# Designing a minibinder against ubiquitin-conjugating enzyme E2 W

The target is ubiquitin-conjugating enzyme E2 W.

Target sequence: MSDAATRRLMKELAQLKSEAPEGLLVDNTSTSNDLKQWKIGVVGAEGTLYAGEVFMLQFTFGPQYPFNSPEVMFVGETIPAHPHIYSNGHICLSILSDDWTPALSVQSVCLSILSMLSSSKEKKHPIDDAIYVRTCSKNPSKTRWWFHDDSV

Starting binder: GVTDEDLDEAWEALRAARGRMSKKMFRVLSFILAYLVLIFEGNKKDKRWARRELKKQLKKLPKIKKHQNKDEKEMLPVVEALRKEVLKQ

Predicted complex (target, then binder):
Amino acid sequence: MSDAATRRLMKELAQLKSEAPEGLLVDNTSTSNDLKQWKIGVVGAEGTLYAGEVFMLQFTFGPQYPFNSPEVMFVGETIPAHPHIYSNGHICLSILSDDWTPALSVQSVCLSILSMLSSSKEKKHPIDDAIYVRTCSKNPSKTRWWFHDDSV
Amino acid sequence: GVTDEDLDEAWEALRAARGRMSKKMFRVLSFILAYLVLIFEGNKKDKRWARRELKKQLKKLPKIKKHQNKDEKEMLPVVEALRKEVLKQ
Repeated sequence: MSDAATRRLMKELAQLKSEAPEGLLVDNTSTSNDLKQWKIGVVGAEGTLYAGEVFMLQFTFGPQYPFNSPEVMFVGETIPAHPHIYSNGHICLSILSDDWTPALSVQSVCLSILSMLSSSKEKKHPIDDAIYVRTCSKNPSKTRWWFHDDSV
Repeated sequence: GVTDEDLDEAWEALRAARGRMSKKMFRVLSFILAYLVLIFEGNKKDKRWARRELKKQLKKLPKIKKHQNKDEKEMLPVVEALRKEVLKQ
């Protein structure tokens, strides 16, 4: 990871430890030694379907952070059931892809995910969850699945 | 000259204005600031790369300024002042 990425992540970590927003759980064990991987706890807000539930987010940073987004997913035994969260922990959120900019941060992502959880009216995974999870984890070959996506 | 605190304040101001500016302007200003940070504190190779990428982002500003709002108008002079000071170094 570049020196610039490391300096940025050290600043973000210091801010999170000193002034963590409500609903984020950050401590000295939250980051890997080389800062490439972070695990941040998130707590569902009161008055939502997820009130008081604790989930774990894993961030993985590439060498060009913050010009490129981190890879972010839920990990551990408790994955929230949400229409934009797959059962394997993958998250459908535009700021993790096309809408990422360097002004966003680990905190920005965590707060966006909490907002996404808070706005849900139902606890269900996406309609395509079973297919998505199978194609992401079991079968890297895209040719068989893509050729017959609508017929069978 | 420019300090780490000047850059941190610019980031905070931009983040605070996110919901009050267009996605295109927010994106361009975000990348401009990130390249300025890299020019300010990076090694010689990173500074060279960031200067080239910064020029690409700056070329996008005239097209985006066509429809800018009040918050965008206030943020642009701050970013331009930082750019001038960082590039002196």

Nothing here was tested at the bench: the structures and every effect on binding are model predictions.

## Helices 1 and 2 against the target's F67 and T101–L104

The first variant, W11→L + L38→W, is predicted to improve binding, and it became the working design. In helix 1 of the binder, W11 had packed on the target's P102 and A103; L11 kept only A103. In helix 2, L38 had touched F67 alone, whereas W38 also covered the target's A4, A5 and P66. The binder's E41, already paired with the target's R7, gained a second salt bridge, to K11. A large aromatic side chain can cover more nonpolar surface, which may have helped, but the changes came together and neither can take the credit.

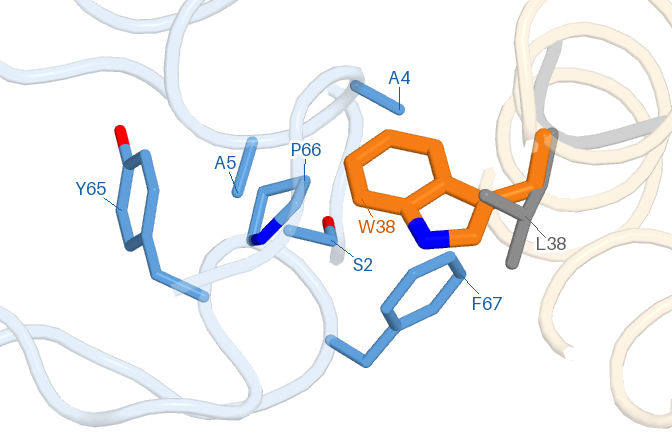
Close-up of L38→W, with the old side chain in gray, the new one in orange and target residues S2, A4, A5, Y65, P66 and F67 in blue. The close-ups each come from a single predicted structure, whose polar contacts are dashed; a bond that most other predictions lack is treated as absent in the text.

The next variant took F26→Y + F31→E, both in helix 2. Predicted affinity fell sharply, and the working design stayed as it was. F26 had packed on the target's T101, A103 and L104, and Y26 held on to T101 only. F31 had sat against the target's F67 and P102, and E31 kept just P102. Placing a negative charge beside nonpolar residues is probably costly, though the pair doesn't show how much of the loss belongs to each change.

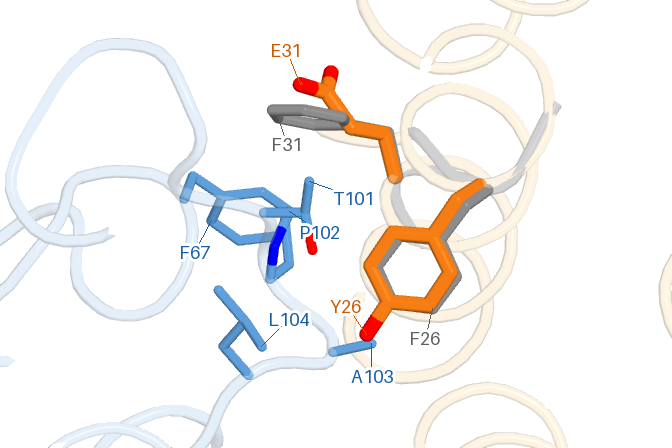
Close-up of F26→Y and F31→E, with target residues F67, T101, P102, A103 and L104.

With R27→K + W38→L, the modelled interface deteriorated, so this variant was not carried forward. The side chain of R27 had hydrogen-bonded to the target's backbone at D98 and W100; K27 kept the bond at D98 and the packing on T101 but lost the one at W100. L38 returned to touching F67 alone. Lysine has fewer hydrogen-bonding groups than arginine, which may be part of the reason, but the smaller residue at 38 may also have contributed.

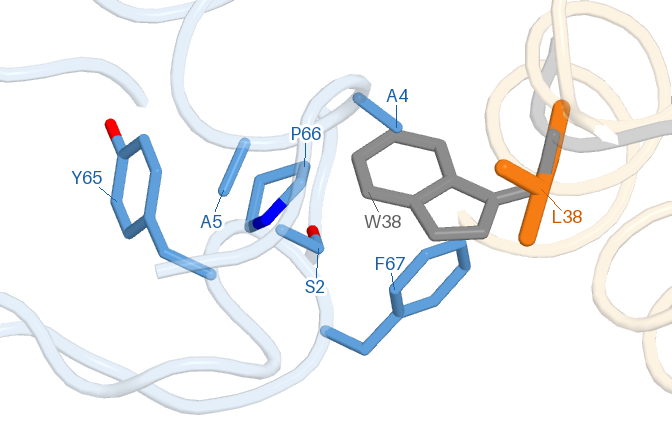
Close-up of W38→L, with target residues S2, A4, A5, Y65, P66 and F67.

## The R7 and K11 side of the target

The variant E41→Y + D46→T left predicted binding about level, and the working design was kept. E41, near the end of helix 2, had made salt bridges to the target's R7 and K11 and a hydrogen bond from its own backbone to R7. Y41 instead packed on the target's A4 and R7. D46, in helix 3, had only a marginal contact with the target's S2, and T46 had none that lasted. The new packing by tyrosine may have offset the lost charge pairing.

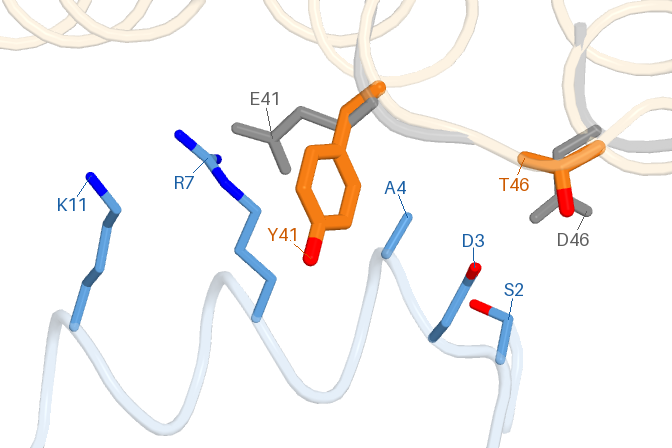
Close-up of E41→Y and D46→T, with target residues S2, D3, A4, R7 and K11.

F26→L + D46→S is predicted to bind more weakly and was set aside. L26 lost all steady contact with the target, where F26 had packed on T101, A103 and L104. Nearby, the binder's S30 lost its hydrogen bond to T101 and R18 its packing on L104. S46 stayed at the margin of S2, much as D46 had. Since another change at D46 had just left the prediction level, the smaller, non-aromatic side chain at 26 is the likelier cause, though not an isolated one.

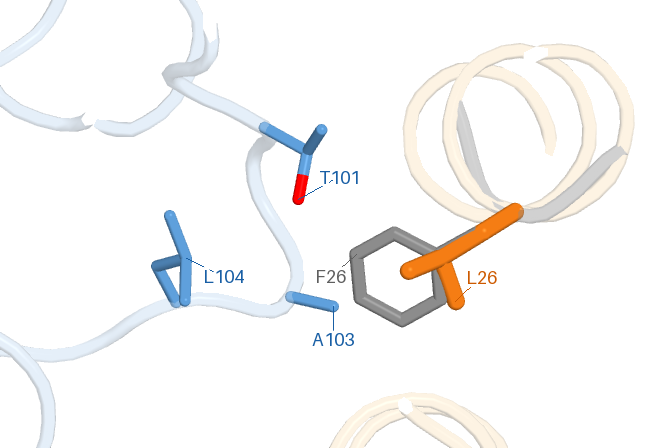
Close-up of F26→L, with target residues T101, A103 and L104.

In helix 1, D8→E + E12→S made no clear difference to predicted affinity, and the working design remained. D8 had formed a salt bridge with the target's K11; E8, with the same charge on a longer side chain, came only marginally near it. E12 had brushed the target's Q15, and S12 made no steady contact. The K11 salt bridge from position 8 therefore appears to add little in these predictions.

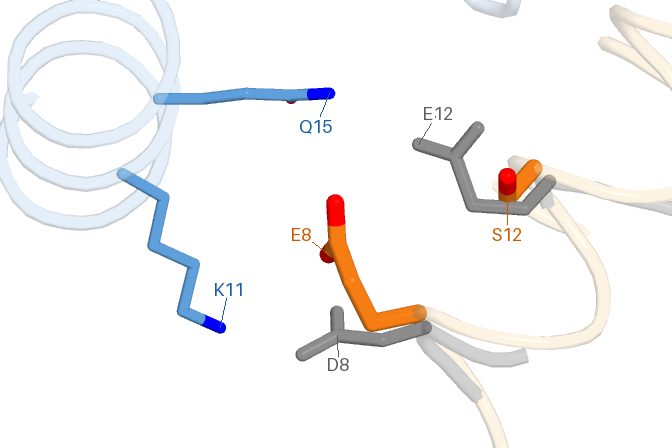
Close-up of D8→E and E12→S, with target residues K11 and Q15.

## The middle of helix 2 and the start of helix 3

The variant A34→G + Q68→M is predicted to bind more tightly, and it became the new working design. A34, in helix 2, had packed on the target's F67 and P102, and G34 only grazed them. Position 68, in a loop, made no steady contact before or after. Elsewhere in the binder, F31 gained packing on T101, while W38 picked up S2 and Q64 and let go of P66. The smaller glycine may have let neighboring side chains settle differently, but the contacts don't clearly explain the gain, and the two changes can't be separated.

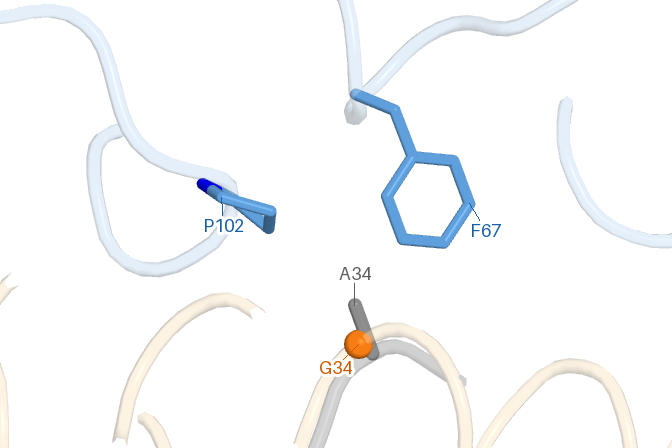
Close-up of A34→G, with target residues F67 and P102.

D46→E + W49→Q, both in helix 3, came out about even with the working design, which was retained. E46 made the same marginal contacts with the target's S2 and D3 as D46, plus another with A4. W49 had packed on the target's Q64 and F67; Q49 gave that up for a hydrogen bond to Q64. The binder's W38 also lost S2 and Q64. A polar contact may have replaced some of what the aromatic ring supplied.

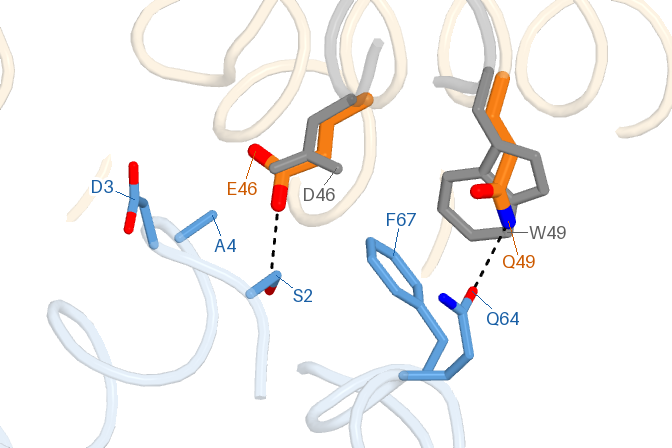
Close-up of D46→E and W49→Q, with target residues S2, D3, A4, Q64 and F67.

Predicted binding hardly moved with K24→R + Q57→E, and neither change was adopted. K24 is in helix 2 and Q57 in helix 3, and neither position steadily touched the target with the old residue or the new. The first change also preserved the positive charge, so a level result is unsurprising.

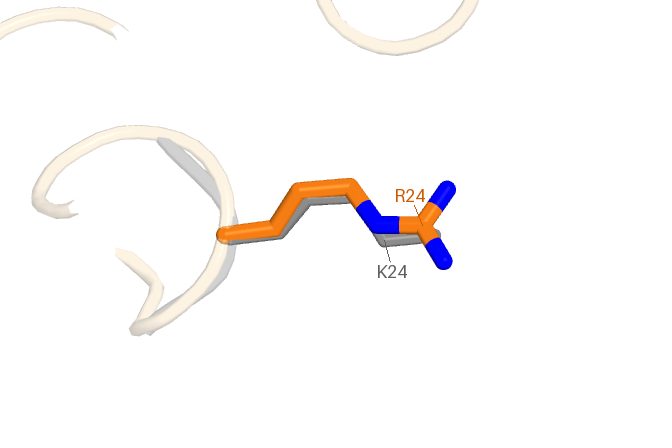
Close-up of K24→R, where no target residue is close enough to be drawn.

## Helix 1 and the target's D99

L11→Q + K23→H is predicted to impair binding, so the working design stood. L11 had packed on the target's A103, while Q11 made only slight contact with R8 and P102. At the start of helix 2, K23 had held a salt bridge with the target's D99; H23 packed on D99 without one. The binder's L14 also lost A103. Histidine is mostly uncharged at neutral pH, so it is probably a poorer partner for an aspartate, but the polar residue at 11 may matter as much.

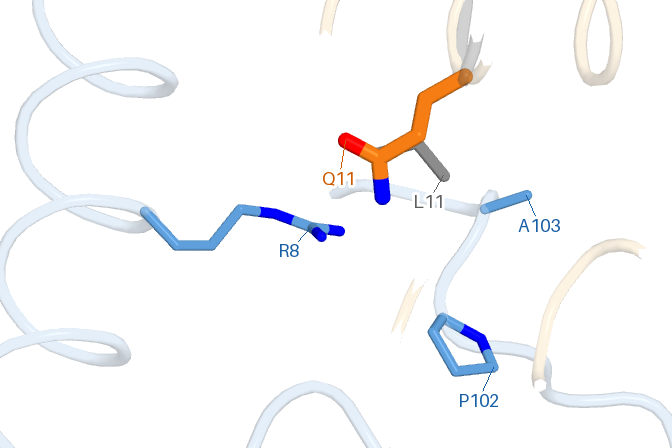
Close-up of L11→Q, with target residues R8, P102 and A103.

## The end of helix 2 and the loop after it

V37→I + E41→Q brought no real change in the modelled interaction, and the working design was kept. Position 37 had no steady contact with the target in either form. Q41 kept a hydrogen bond to the target's R7 and packed on it, but the salt bridges to R7 and K11 were gone. As with tyrosine here, losing the negative charge brought no clear penalty, perhaps because contact with R7 persisted.

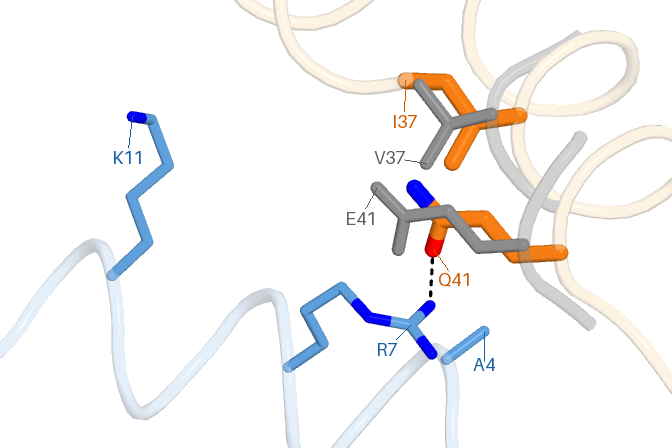
Close-up of E41→Q and V37→I, with target residues A4, R7 and K11.

In the loop joining helices 2 and 3, G42→R + N43→V made predicted binding far weaker, and the variant was dropped. Neither G42 nor N43 had steadily touched the target. The model could no longer place this variant with confidence, so there are no new contacts to interpret. Glycine is unusually flexible, and the loop may depend on that, but this remains a guess.

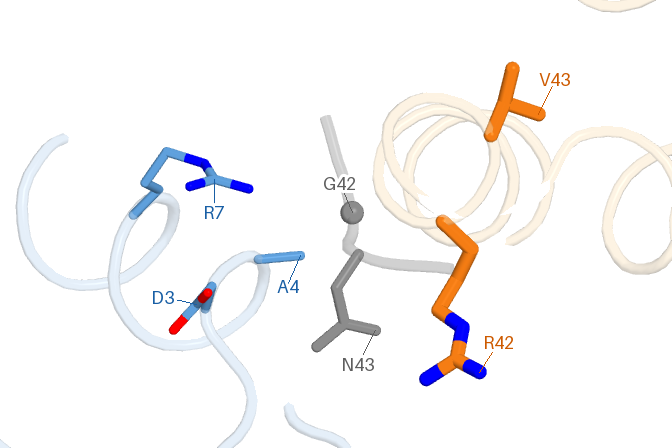
Close-up of G42→R and N43→V, with the variant laid onto the earlier design's pose and target residues D3, A4 and R7.

Next came W38→L + Q57→E, with predicted affinity about unchanged and the working design left in place. W38 had packed on the target's S2, A4, Q64 and F67, and L38 kept only F67. E57 again had no steady contact. The broader reach of tryptophan thus brought no clear advantage in this version of the binder.

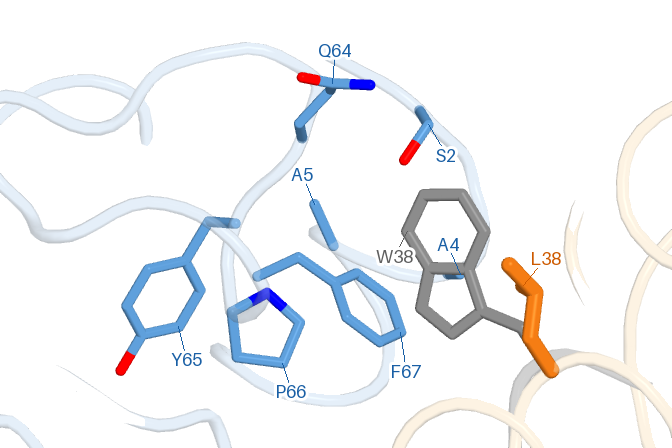
Close-up of W38→L, with target residues S2, A4, A5, Q64, Y65, P66 and F67.

The variant W38→F + E41→Q also matched the working design in predicted binding and replaced nothing. F38 packed on the target's A4, A5, P66 and F67, trading S2 and Q64 for other neighbors. Q41 now had only marginal contact with A4, R7 and K11. Phenylalanine is smaller than tryptophan but still aromatic and nonpolar, which may be enough here.

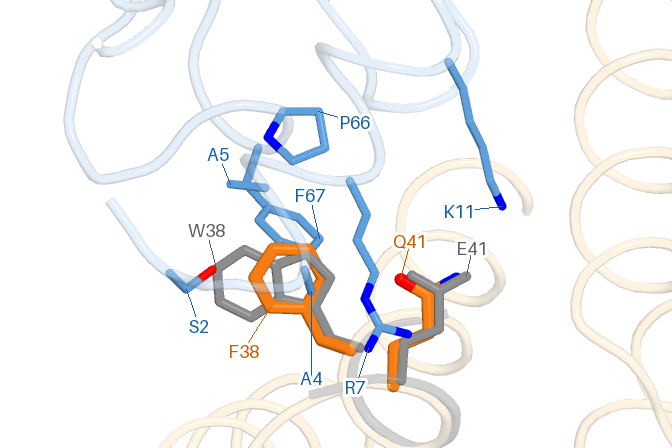
Close-up of W38→F and E41→Q, with target residues S2, A4, A5, R7, K11, P66 and F67.

## The helix 1 face over A103

With L14→F + R15→H, the modelled interaction became much weaker, and the working design was left unchanged. L14 had packed on the target's A103, which F14 only grazed. R15 had used its side chain to hydrogen-bond to the backbone of A103, despite lying near the like-charged R8 of the target; H15 packed on A103 without that bond. The binder's L11, R18 and F26 lost contacts with A103, L104 and T101 respectively. The bulkier phenylalanine may fit poorly, but the loss can't be divided between the two changes.

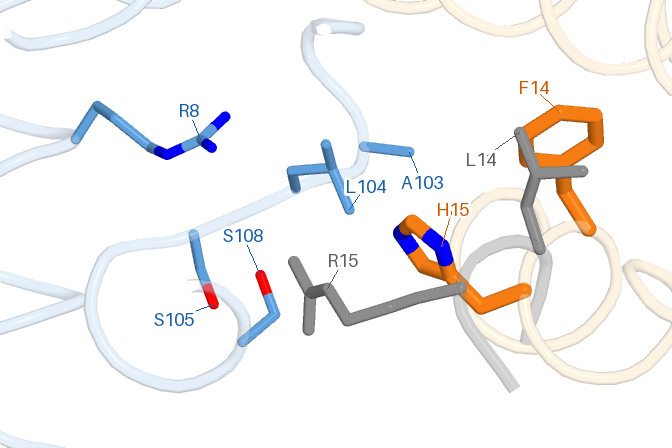
Close-up of R15→H and L14→F, with target residues R8, A103, L104, S105 and S108.

## The final design

The best design carries W11→L, L38→W, A34→G and Q68→M, and is predicted to bind far better than the starting binder.

Final binder: GVTDEDLDEALEALRAARGRMSKKMFRVLSFILGYLVWIFEGNKKDKRWARRELKKQLKKLPKIKKHMNKDEKEMLPVVEALRKEVLKQ

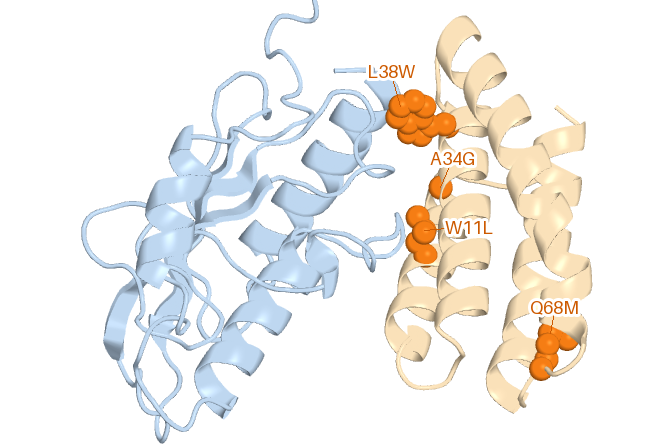
The whole final complex, with the target in pale blue, the binder in pale orange and the side chains that differ from the start as orange spheres.

## What this target wants from a binder

The predictions favor a nonpolar core facing the target's F67 and T101–L104. Position 26 seems to want phenylalanine: tyrosine and leucine both came with losses, although each had a companion change. Keeping F31 nonpolar, and L11 and L14 as leucines, is the cautious choice on similar paired evidence. Around that core, R27 and R15 reach the target's backbone, and K23 suits the acidic D99; the variants that replaced them all fared worse, again in pairs.

Other positions look more forgiving. Position 38 accepted tryptophan, phenylalanine or leucine in the later design, so a nonpolar side chain seems to matter more than a particular one. An acidic residue at 8 or 41 suits the basic R7 and K11, yet losing those salt bridges cost little in the predictions. Positions 46 and 49 also tolerated change. The chief things to avoid are charge or added polarity in the nonpolar core, extra bulk at 14, and disruption of the G42–N43 loop, which appears to matter without touching the target.